Scientist: This site on MT3158, an uncharacterized Mycobacterium tuberculosis protein, mixes arginines and lysines with histidines, aromatic rings and exposed backbone. How can an antibody Fv satisfy the charges while fitting around the rings?

The target is: MVRETRVRVARVYEDIDPDDGQRVLVDRIWPHGIRKDDQRVGIWCKDVAPSKELREWYHHQPERFDEFASRYQEELHDSAALAELRKLTGRSVVTPVTATRHVARSHAAVLAQLLNGR

The starting Fv is: VH: QVQLQQSGPRLVRPSQTLSLTCAISGDSISSKDATWSWIRQSPSRGLEWLGRTLFDGDWSDDYAVSVKSRITVNPDTSRNQFTLQLNSVTPEDTALYYCARDKIRSKDGGSGFDYWGQGTLVTVSS VL: QSALTQPASVSGSPGQSITISCTGTSSDIGDYDYVSWYQQHPDKAPKVLLYEVSKRPSGVSSRFSGSKSGNTASLTISGLQAEDQADYHCSSVDDDNKWVFGGGTKLTVL

Computed backbone of the complex, before any changes:
Amino acid sequence: MVRETRVRVARVYEDIDPDDGQRVLVDRIWPHGIRKDDQRVGIWCKDVAPSKELREWYHHQPERFDEFASRYQEELHDSAALAELRKLTGRSVVTPVTATRHVARSHAAVLAQLLNGR
Amino acid sequence: QVQLQQSGPRLVRPSQTLSLTCAISGDSISSKDATWSWIRQSPSRGLEWLGRTLFDGDWSDDYAVSVKSRITVNPDTSRNQFTLQLNSVTPEDTALYYCARDKIRSKDGGSGFDYWGQGTLVTVSS
Amino acid sequence: QSALTQPASVSGSPGQSITISCTGTSSDIGDYDYVSWYQQHPDKAPKVLLYEVSKRPSGVSSRFSGSKSGNTASLTISGLQAEDQADYHCSSVDDDNKWVFGGGTKLTVL
Repeated sequence: MVRETRVRVARVYEDIDPDDGQRVLVDRIWPHGIRKDDQRVGIWCKDVAPSKELREWYHHQPERFDEFASRYQEELHDSAALAELRKLTGRSVVTPVTATRHVARSHAAVLAQLLNGR
Repeated sequence: QVQLQQSGPRLVRPSQTLSLTCAISGDSISSKDATWSWIRQSPSRGLEWLGRTLFDGDWSDDYAVSVKSRITVNPDTSRNQFTLQLNSVTPEDTALYYCARDKIRSKDGGSGFDYWGQGTLVTVSS
Repeated sequence: QSALTQPASVSGSPGQSITISCTGTSSDIGDYDYVSWYQQHPDKAPKVLLYEVSKRPSGVSSRFSGSKSGNTASLTISGLQAEDQADYHCSSVDDDNKWVFGGGTKLTVL
């Protein structure tokens, strides 16, 4: 059976799901209360995170999500960090993780959509 | 039982460096399960976090934006203590200074400040 | 100016329940679960009552409970007692992993 999704998304504080494959922390700032050796993080890819200006403008406001996603994708043009994430998806399921409780309207959700890219 | 014992001068003149020490017993300054902070309190500002040091295989620090240009927090593993240095003080730096531990919890995130020093009232005055 | 807003004072009678609010932004309270609460008696260091919004450390009475909605966290003290008269501080961690505090609330038990 072919998998429908190669990229998942989760909150970093959630227990590891066996189907997560490679978890990747996609926040620019290390999440509070997480030791650097915490297995829930996997790889830290901070350079894929949105700019501070964009993050502060957005604040996960639902009415701004579509514009946020568009501006974030614009920031990701020619991103070496995004290219590295795409390479990982060729090897396994990849799960971007983030500290925000608003996972579904986070940059991690935008990344998952881009990486599933179809 | 974790205890934090503070020491340092109570009077500092303007433009000098404020220097305080926090000695730790019942835990290690190099514990991967904790961060070590300085917090101050004044009637006009309430509680204000200044900065921290922590060990996660290497030493790192982090400082409040408001004091970042003037502050240093240094660990001392041989004495199991950490220090605050705040340069170029003014009367607005007059406050009750605390050291505190924030325990990192691997499953549940952060814990807040569970142990505090006794406090040191520092007056900055001519 | 405190990063988080608390009422300056609240009061209650023994046996009542009272609630202290702590309002911030999405950057410190709304998007995360880092809120902690501290009790401070005169001439004493603060003592942690709650962390991660609603979790109580061992040894803290179940009369202390916490919650949040949107950008506002709340501390509720039930069965108010004379020894609850103190200052209460809220705190959180912002998007930059920096600690922020409220201005404090003086609780008077009448």

Colleague: All structures and outcomes here are computed, and none is measured. Numbering is sequential along each chain. Antibody residues are labelled heavy or light, and unlabelled numbered residues are the target's. Each design is built on, and compared with, the best so far, called the template.

Scientist: Take heavy D102S + heavy G109N + light V93Q. Both heavy residues graze His32, and light Val93 rests against it.

Colleague: The predicted effect is strongly negative. No reliable pose emerges, so crowding around His32 is only a guess.

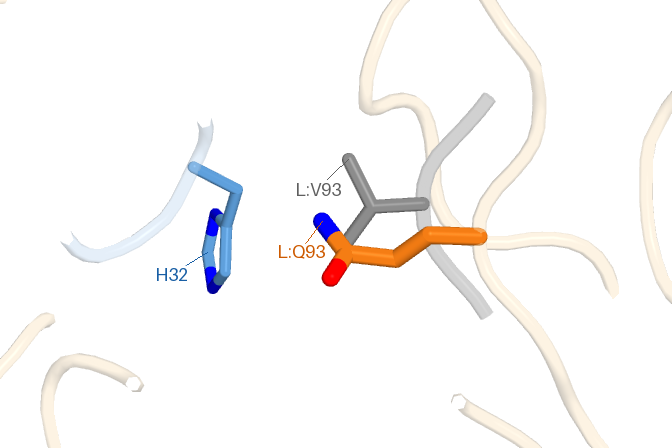
Light V93Q near His32, with the old side chain gray, the new one orange and the target blue. In every panel, a dashed line is a polar contact in that particular model; the discussion ignores those that don't recur across predictions.

Scientist: And heavy D56Y + light Y32L + light N97M? Heavy Asp56 touches Lys36, light Tyr32 meets Ala99 and Thr100, and light Asn97 hydrogen-bonds to His32 and the Trp30 backbone.

Colleague: It is expected to be a weaker binder. All three replacements find packing partners, but the pose shifts. Methionine cannot keep the asparagine's hydrogen bonds, which may contribute.

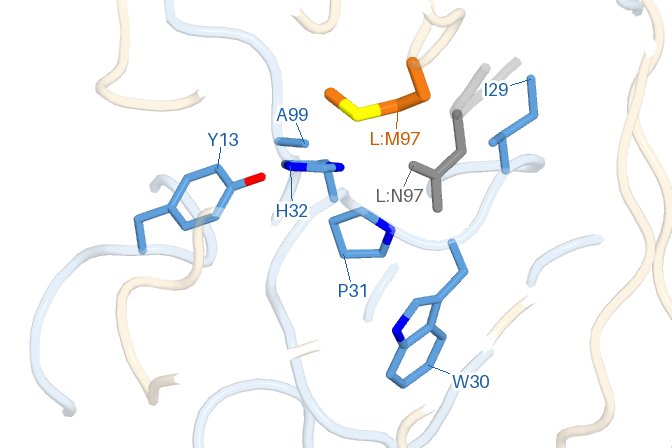
Light N97M among Ile29, Trp30, Pro31 and His32.

Scientist: What about heavy D102F + light S26Y, where the originals just brush His32 and His59, respectively?

Colleague: That is predicted to destabilize the complex greatly. Without a dependable pose, contacts cannot explain why.

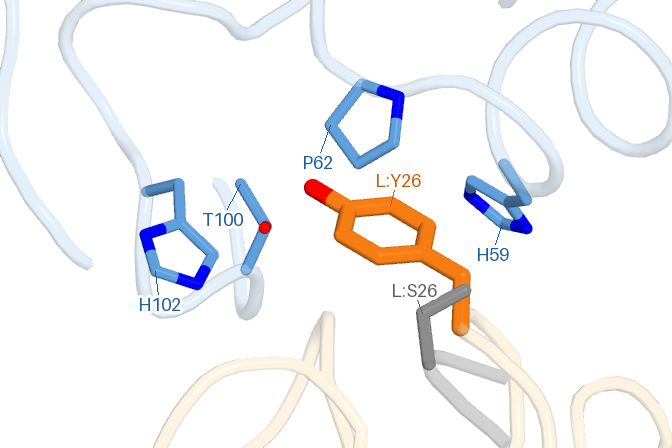
Light S26Y with His59, Pro62 and His102.

Scientist: Heavy Arg105 hardly reaches Gly33. What does heavy R105G do?

Colleague: It is predicted to be neutral. The glycine only skims Arg35, and the long side chain apparently adds little.

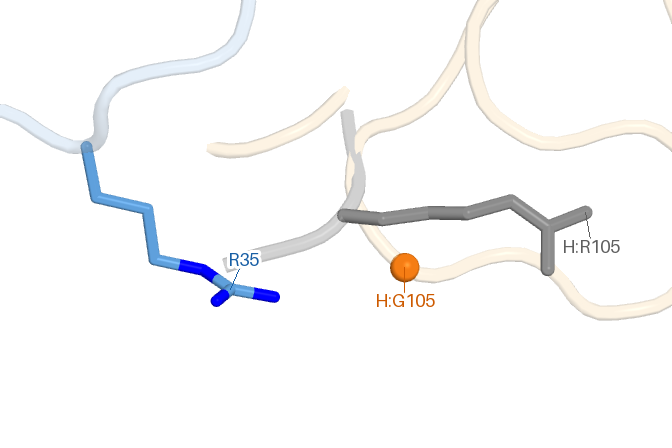
Heavy R105G near Arg35, with the old binder overlaid on the new pose.

Scientist: Consider heavy S106G + light Y34F. The serine's backbone bonds to Arg40, while the tyrosine hydrogen-bonds to Tyr13 and lies against it and His32.

Colleague: The predicted effect is positive, and this becomes the template. The glycine has no steady contact, while phenylalanine keeps both ring contacts. The hydroxyl seems dispensable, though either swap could supply the gain.

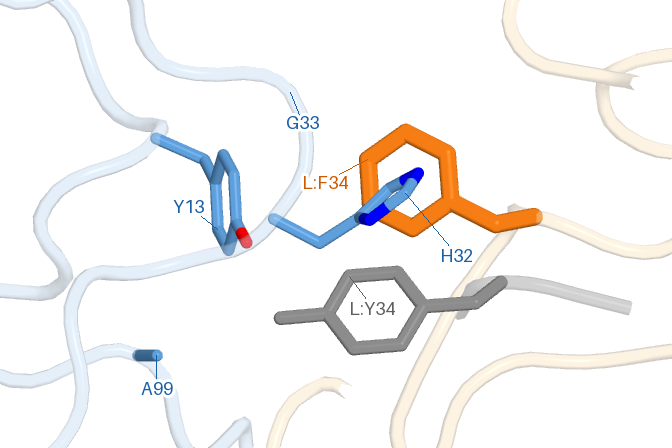
Light Y34F beside Tyr13 and His32.

Scientist: How about heavy D102E + heavy R105G + light D31Y? Heavy Asp102 grazes His32, heavy Arg105 now has no steady partner, and light Asp31 hydrogen-bonds with Arg11, Thr100 and Arg101.

Colleague: Together they are predicted to stabilize the complex, and all carry forward. Heavy Glu102 hydrogen-bonds to His32, and heavy Gly105 bonds backbone to backbone with Gly33. Light Tyr31 does likewise with Arg101 and lies against His60 and Thr100. Reach, flexibility and ring packing may each help.

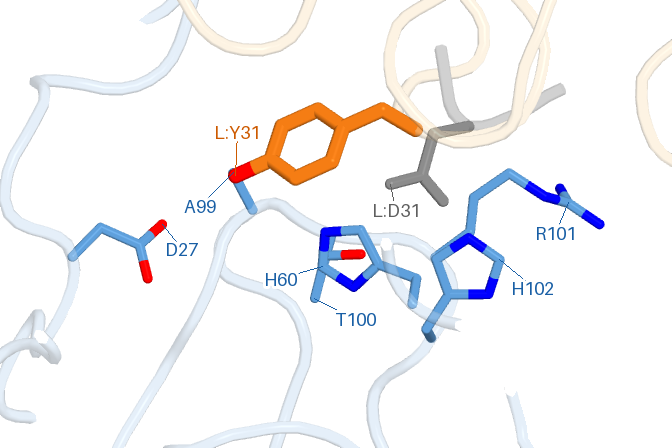
Light D31Y among His60, Thr100 and Arg101.

Scientist: Then heavy I104V + heavy G106S + light W99Y? The isoleucine sits against Gly33, the glycine brushes Arg40, and the tryptophan meets His32.

Colleague: This is predicted to be deleterious. Tyrosine still meets His32, but valine and serine scarcely reach the target, and heavy Glu102 loses its hydrogen bond. Smaller side chains at heavy 104 and light 99 may loosen the fit.

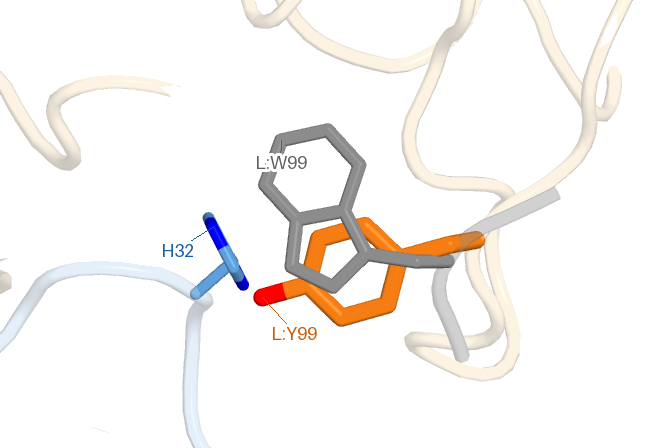
Light W99Y beside His32.

Scientist: In heavy I29V + heavy D56Q + heavy D108G, only heavy Asp56 starts with steady contacts, touching Arg35 and Lys36 and bonding to the latter's backbone.

Colleague: The predicted effect is negative. Glutamine preserves those contacts, heavy Val29 makes none, and heavy Gly108 grazes Tyr13. The light chain loses hydrogen bonds to His59 and His102, so the cause may be indirect.

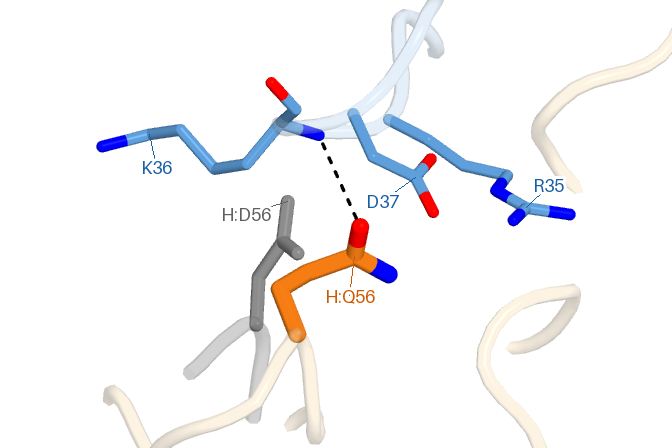
Heavy D56Q with Arg35, Lys36 and Asp37.

Scientist: What if heavy D56N alone replaces that aspartate beside Arg35 and Lys36?

Colleague: Predicted binding is essentially unchanged. Asparagine keeps the same contacts, suggesting that the charge is unnecessary here.

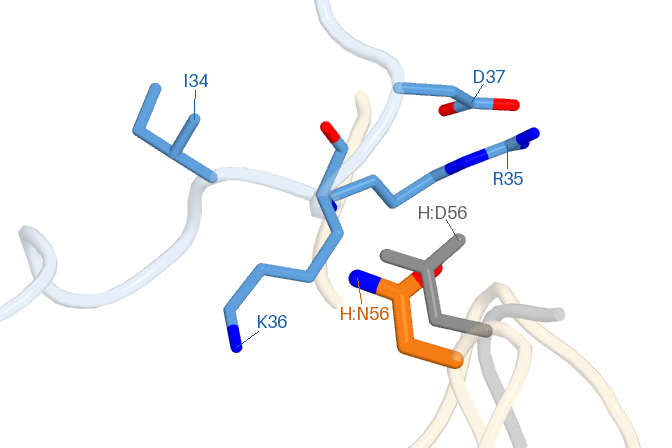
Heavy D56N with Arg35 and Lys36.

Scientist: Take heavy I104W + light Y31L. The isoleucine rests on Gly33, while the tyrosine covers His60 and Thr100 and shares a backbone bond with Arg101.

Colleague: A weaker binder is expected. Tryptophan touches His32 as well as Gly33, and leucine keeps the tyrosine's partners, but light Tyr32 loses its hold on Tyr13 and His32. Either swap might disturb that neighbouring fit.

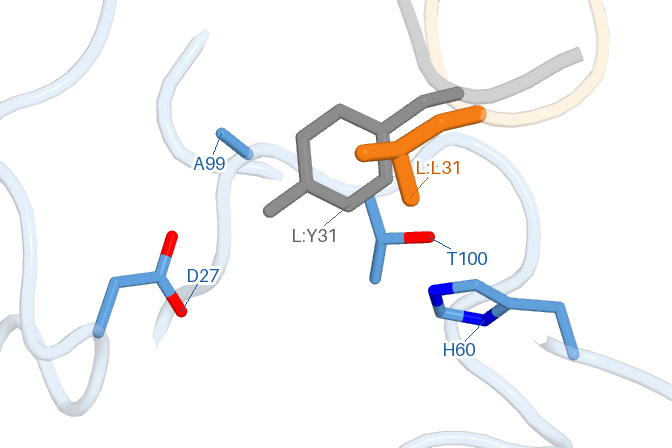
Light Y31L among His60, Ala99 and Thr100.

Scientist: And heavy D56Q + light D95E? The heavy aspartate meets Arg35 and Lys36, and the light one forms a salt bridge with Arg55.

Colleague: The pair is predicted to be slightly beneficial and joins the template. Glutamine keeps the old contacts. Glutamate holds Arg55 and adds a hydrogen bond to His59, while light Asp96 also pairs with Arg55. Extra reach is a plausible reason, though this design cannot separate the swaps.

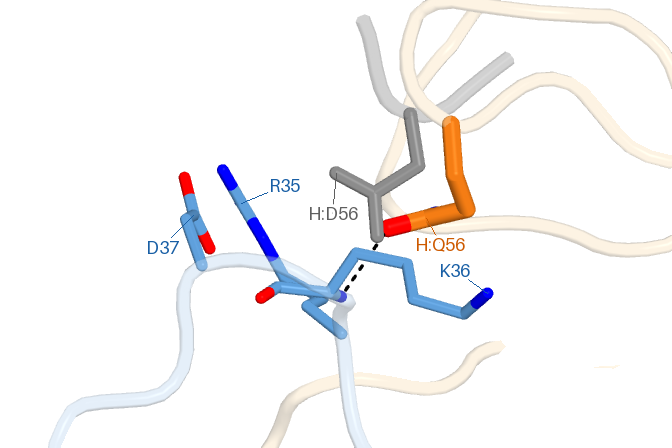
Heavy D56Q beside Arg35, Lys36 and Asp37.

Scientist: What of heavy D33Q + light D33R + light W99S? The aspartates form salt bridges with Arg35 and Arg101, respectively, and the tryptophan lies against His32.

Colleague: They are predicted to destabilize the complex severely. Glutamine only brushes Arg35, arginine puts positive charge beside Arg101, and serine has no lasting contact. Losing two salt bridges and a ring contact probably adds up.

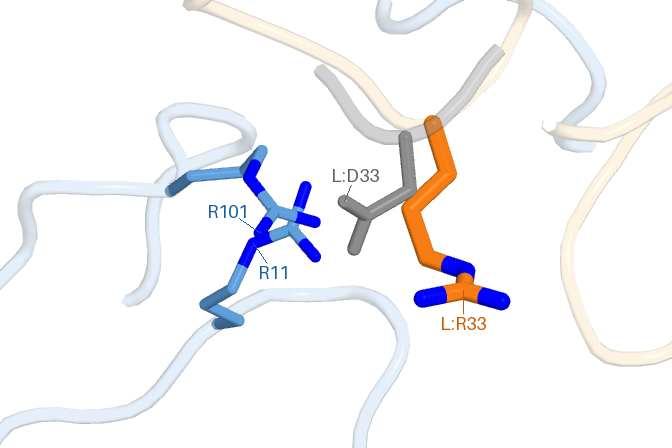
Light D33R with Arg11 and Arg101.

Scientist: Light Gly30 bonds to His102 through its backbone. How does light G30T fare?

Colleague: It is expected to be a stronger binder and becomes the template. Threonine keeps the backbone bond and adds a side-chain hydrogen bond to the same histidine, a likely source of the gain. Light Tyr31 also reaches Ala99.

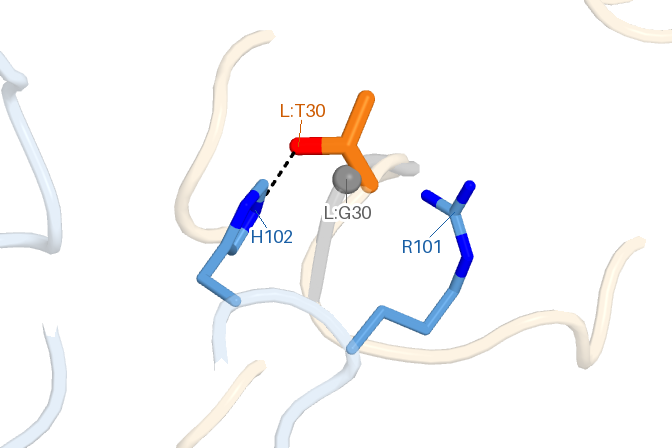
Light G30T beside Arg101 and His102.

Scientist: Consider heavy I104V + light E95D. The isoleucine touches Gly33, and the glutamate engages Arg55 and His59.

Colleague: The predicted effect is sharply negative. Valine retains Gly33, and aspartate pairs with Lys52 and Arg55 but misses His59. The pose shifts and heavy Asp33 loses its bridge to Arg35, so the shorter side chains may seat the Fv less well.

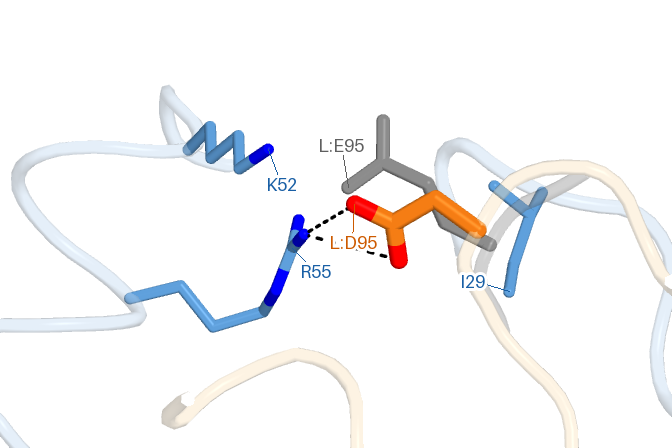
Light E95D with Ile29, Lys52 and Arg55, the old binder overlaid on the new pose.

Scientist: And heavy D33Y + light Y32T? The aspartate pairs with Arg35, while the tyrosine lies among Tyr13, His32 and Ala99 and bonds to the His32 backbone.

Colleague: That is predicted to be highly deleterious. In a different pose, heavy Tyr33 meets Trp30 and light Thr32 has no steady partner. Both original residues may help orient the Fv.

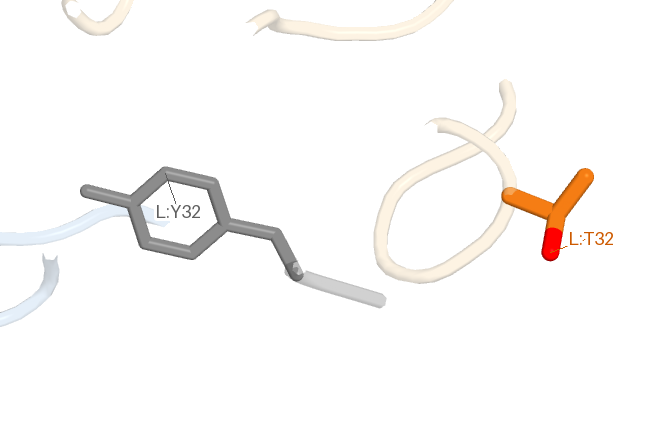
Light Y32T, with the old binder overlaid on the new pose and no target residue close enough to draw.

Scientist: How about heavy Q56D + light T30G? Glutamine contacts Arg35 and Lys36, and threonine bonds to His102 through backbone and side chain.

Colleague: A much weaker binder is expected. Aspartate keeps the glutamine's contacts, but glycine offers only the backbone bond, and light Glu95 trades His59 for His60. That fits a useful threonine hydroxyl, although both swaps may contribute.

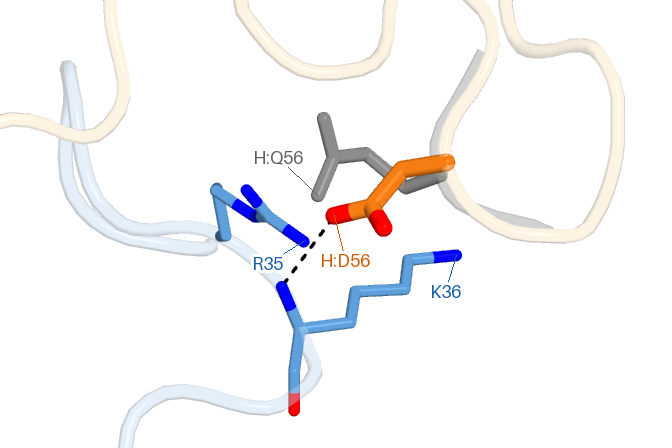
Heavy Q56D with Arg35 and Lys36.

Scientist: What does light E95D do alone, given the glutamate's links to Arg55 and His59?

Colleague: It is predicted to destabilize the complex greatly. The Fv adopts another pose, with aspartate meeting Arg11, Thr100 and Arg101. Glutamate's length probably helps span Arg55 and His59. Earlier templates accommodate aspartate, though, so the size of the penalty seems to depend on context.

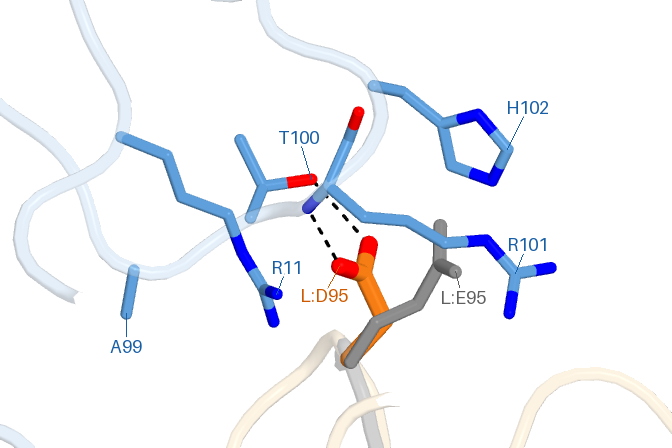
Light E95D with Arg11, Thr100 and Arg101, the old binder overlaid on the new pose.

Scientist: Take heavy G110N + light S27Q + light N97W. Glycine skims Gly33, serine touches His59, and asparagine bonds to His32 and the Trp30 backbone.

Colleague: The predicted effect is strongly negative. Heavy Asn110 bonds to Tyr13 and His32, light Gln27 meets Lys52, and tryptophan spreads along Trp30 to Ile34 without the old hydrogen bonds. Added bulk may drive the accompanying shift in pose, which costs the Arg35 salt bridge.

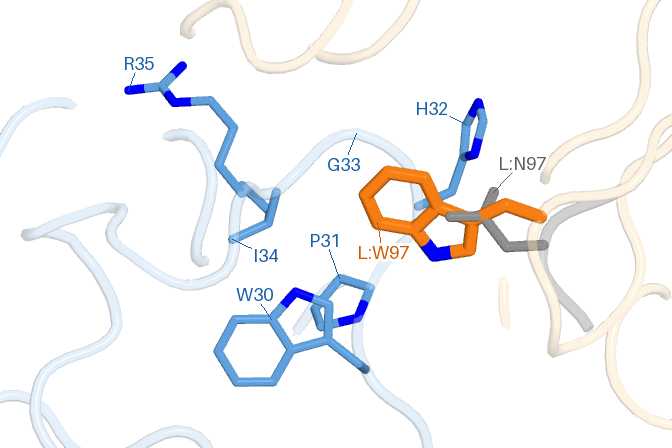
Light N97W along Trp30 to Arg35, with the old binder overlaid on the new pose.

Scientist: And heavy Q56Y + heavy G109Q? The glutamine holds Arg35 and Lys36, while the glycine grazes Tyr13 and Gly33.

Colleague: The pair is predicted to be neutral, so the template stays. Heavy Gln109 rests on Tyr13 and bonds to Arg40, but tyrosine only brushes Lys36 and Asp37, and light Thr30 loses its bonds to His102. Gains and losses may cancel.

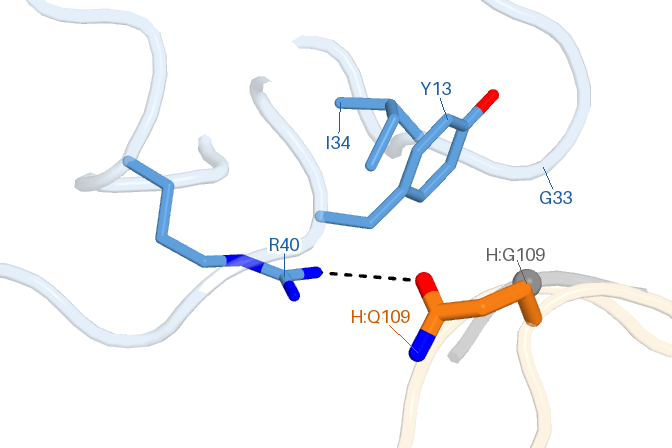
Heavy G109Q among Tyr13, Gly33 and Arg40.

Scientist: Which design ranks highest overall?

Colleague: The one combining heavy D56Q + D102E + R105G + S106G with light G30T + D31Y + Y34F + D95E. It is expected to be a much stronger binder than the start, with a confidently modelled interface.

Its sequence is: VH: QVQLQQSGPRLVRPSQTLSLTCAISGDSISSKDATWSWIRQSPSRGLEWLGRTLFQGDWSDDYAVSVKSRITVNPDTSRNQFTLQLNSVTPEDTALYYCAREKIGGKDGGSGFDYWGQGTLVTVSS VL: QSALTQPASVSGSPGQSITISCTGTSSDITYYDFVSWYQQHPDKAPKVLLYEVSKRPSGVSSRFSGSKSGNTASLTISGLQAEDQADYHCSSVDEDNKWVFGGGTKLTVL

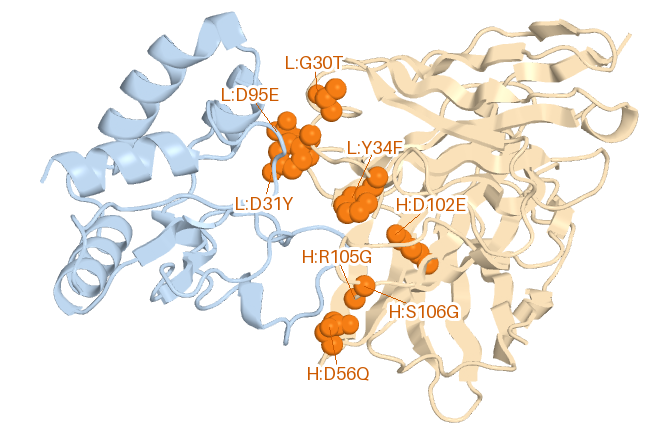
The whole complex, with the target pale blue, the binder pale orange and side chains differing from the start as orange spheres.

Scientist: So what does this target want from a binder?

Colleague: The predictions favor acids facing its arginines: heavy Asp33 at Arg35, light Asp33 at Arg101, and the longer light Glu95 between Arg55 and His59. Around His32 they favor aromatic rings at light 32, 34 and 99, compact light Val93, and hydrogen bonds from light Asn97 and heavy Glu102. Light Thr30 suits His102, light Tyr31 suits His60 and Thr100, and heavy Ile104 followed by glycines fits beside Gly33. Light 30 and 95 have the clearest support, since the other preferences come from combined swaps.

Heavy 56 appears tolerant and needs no charge. The predictions argue against crowding the Trp30 to Gly33 loop, stripping away the rings around it, shortening light Glu95, or adding positive charge opposite Arg101.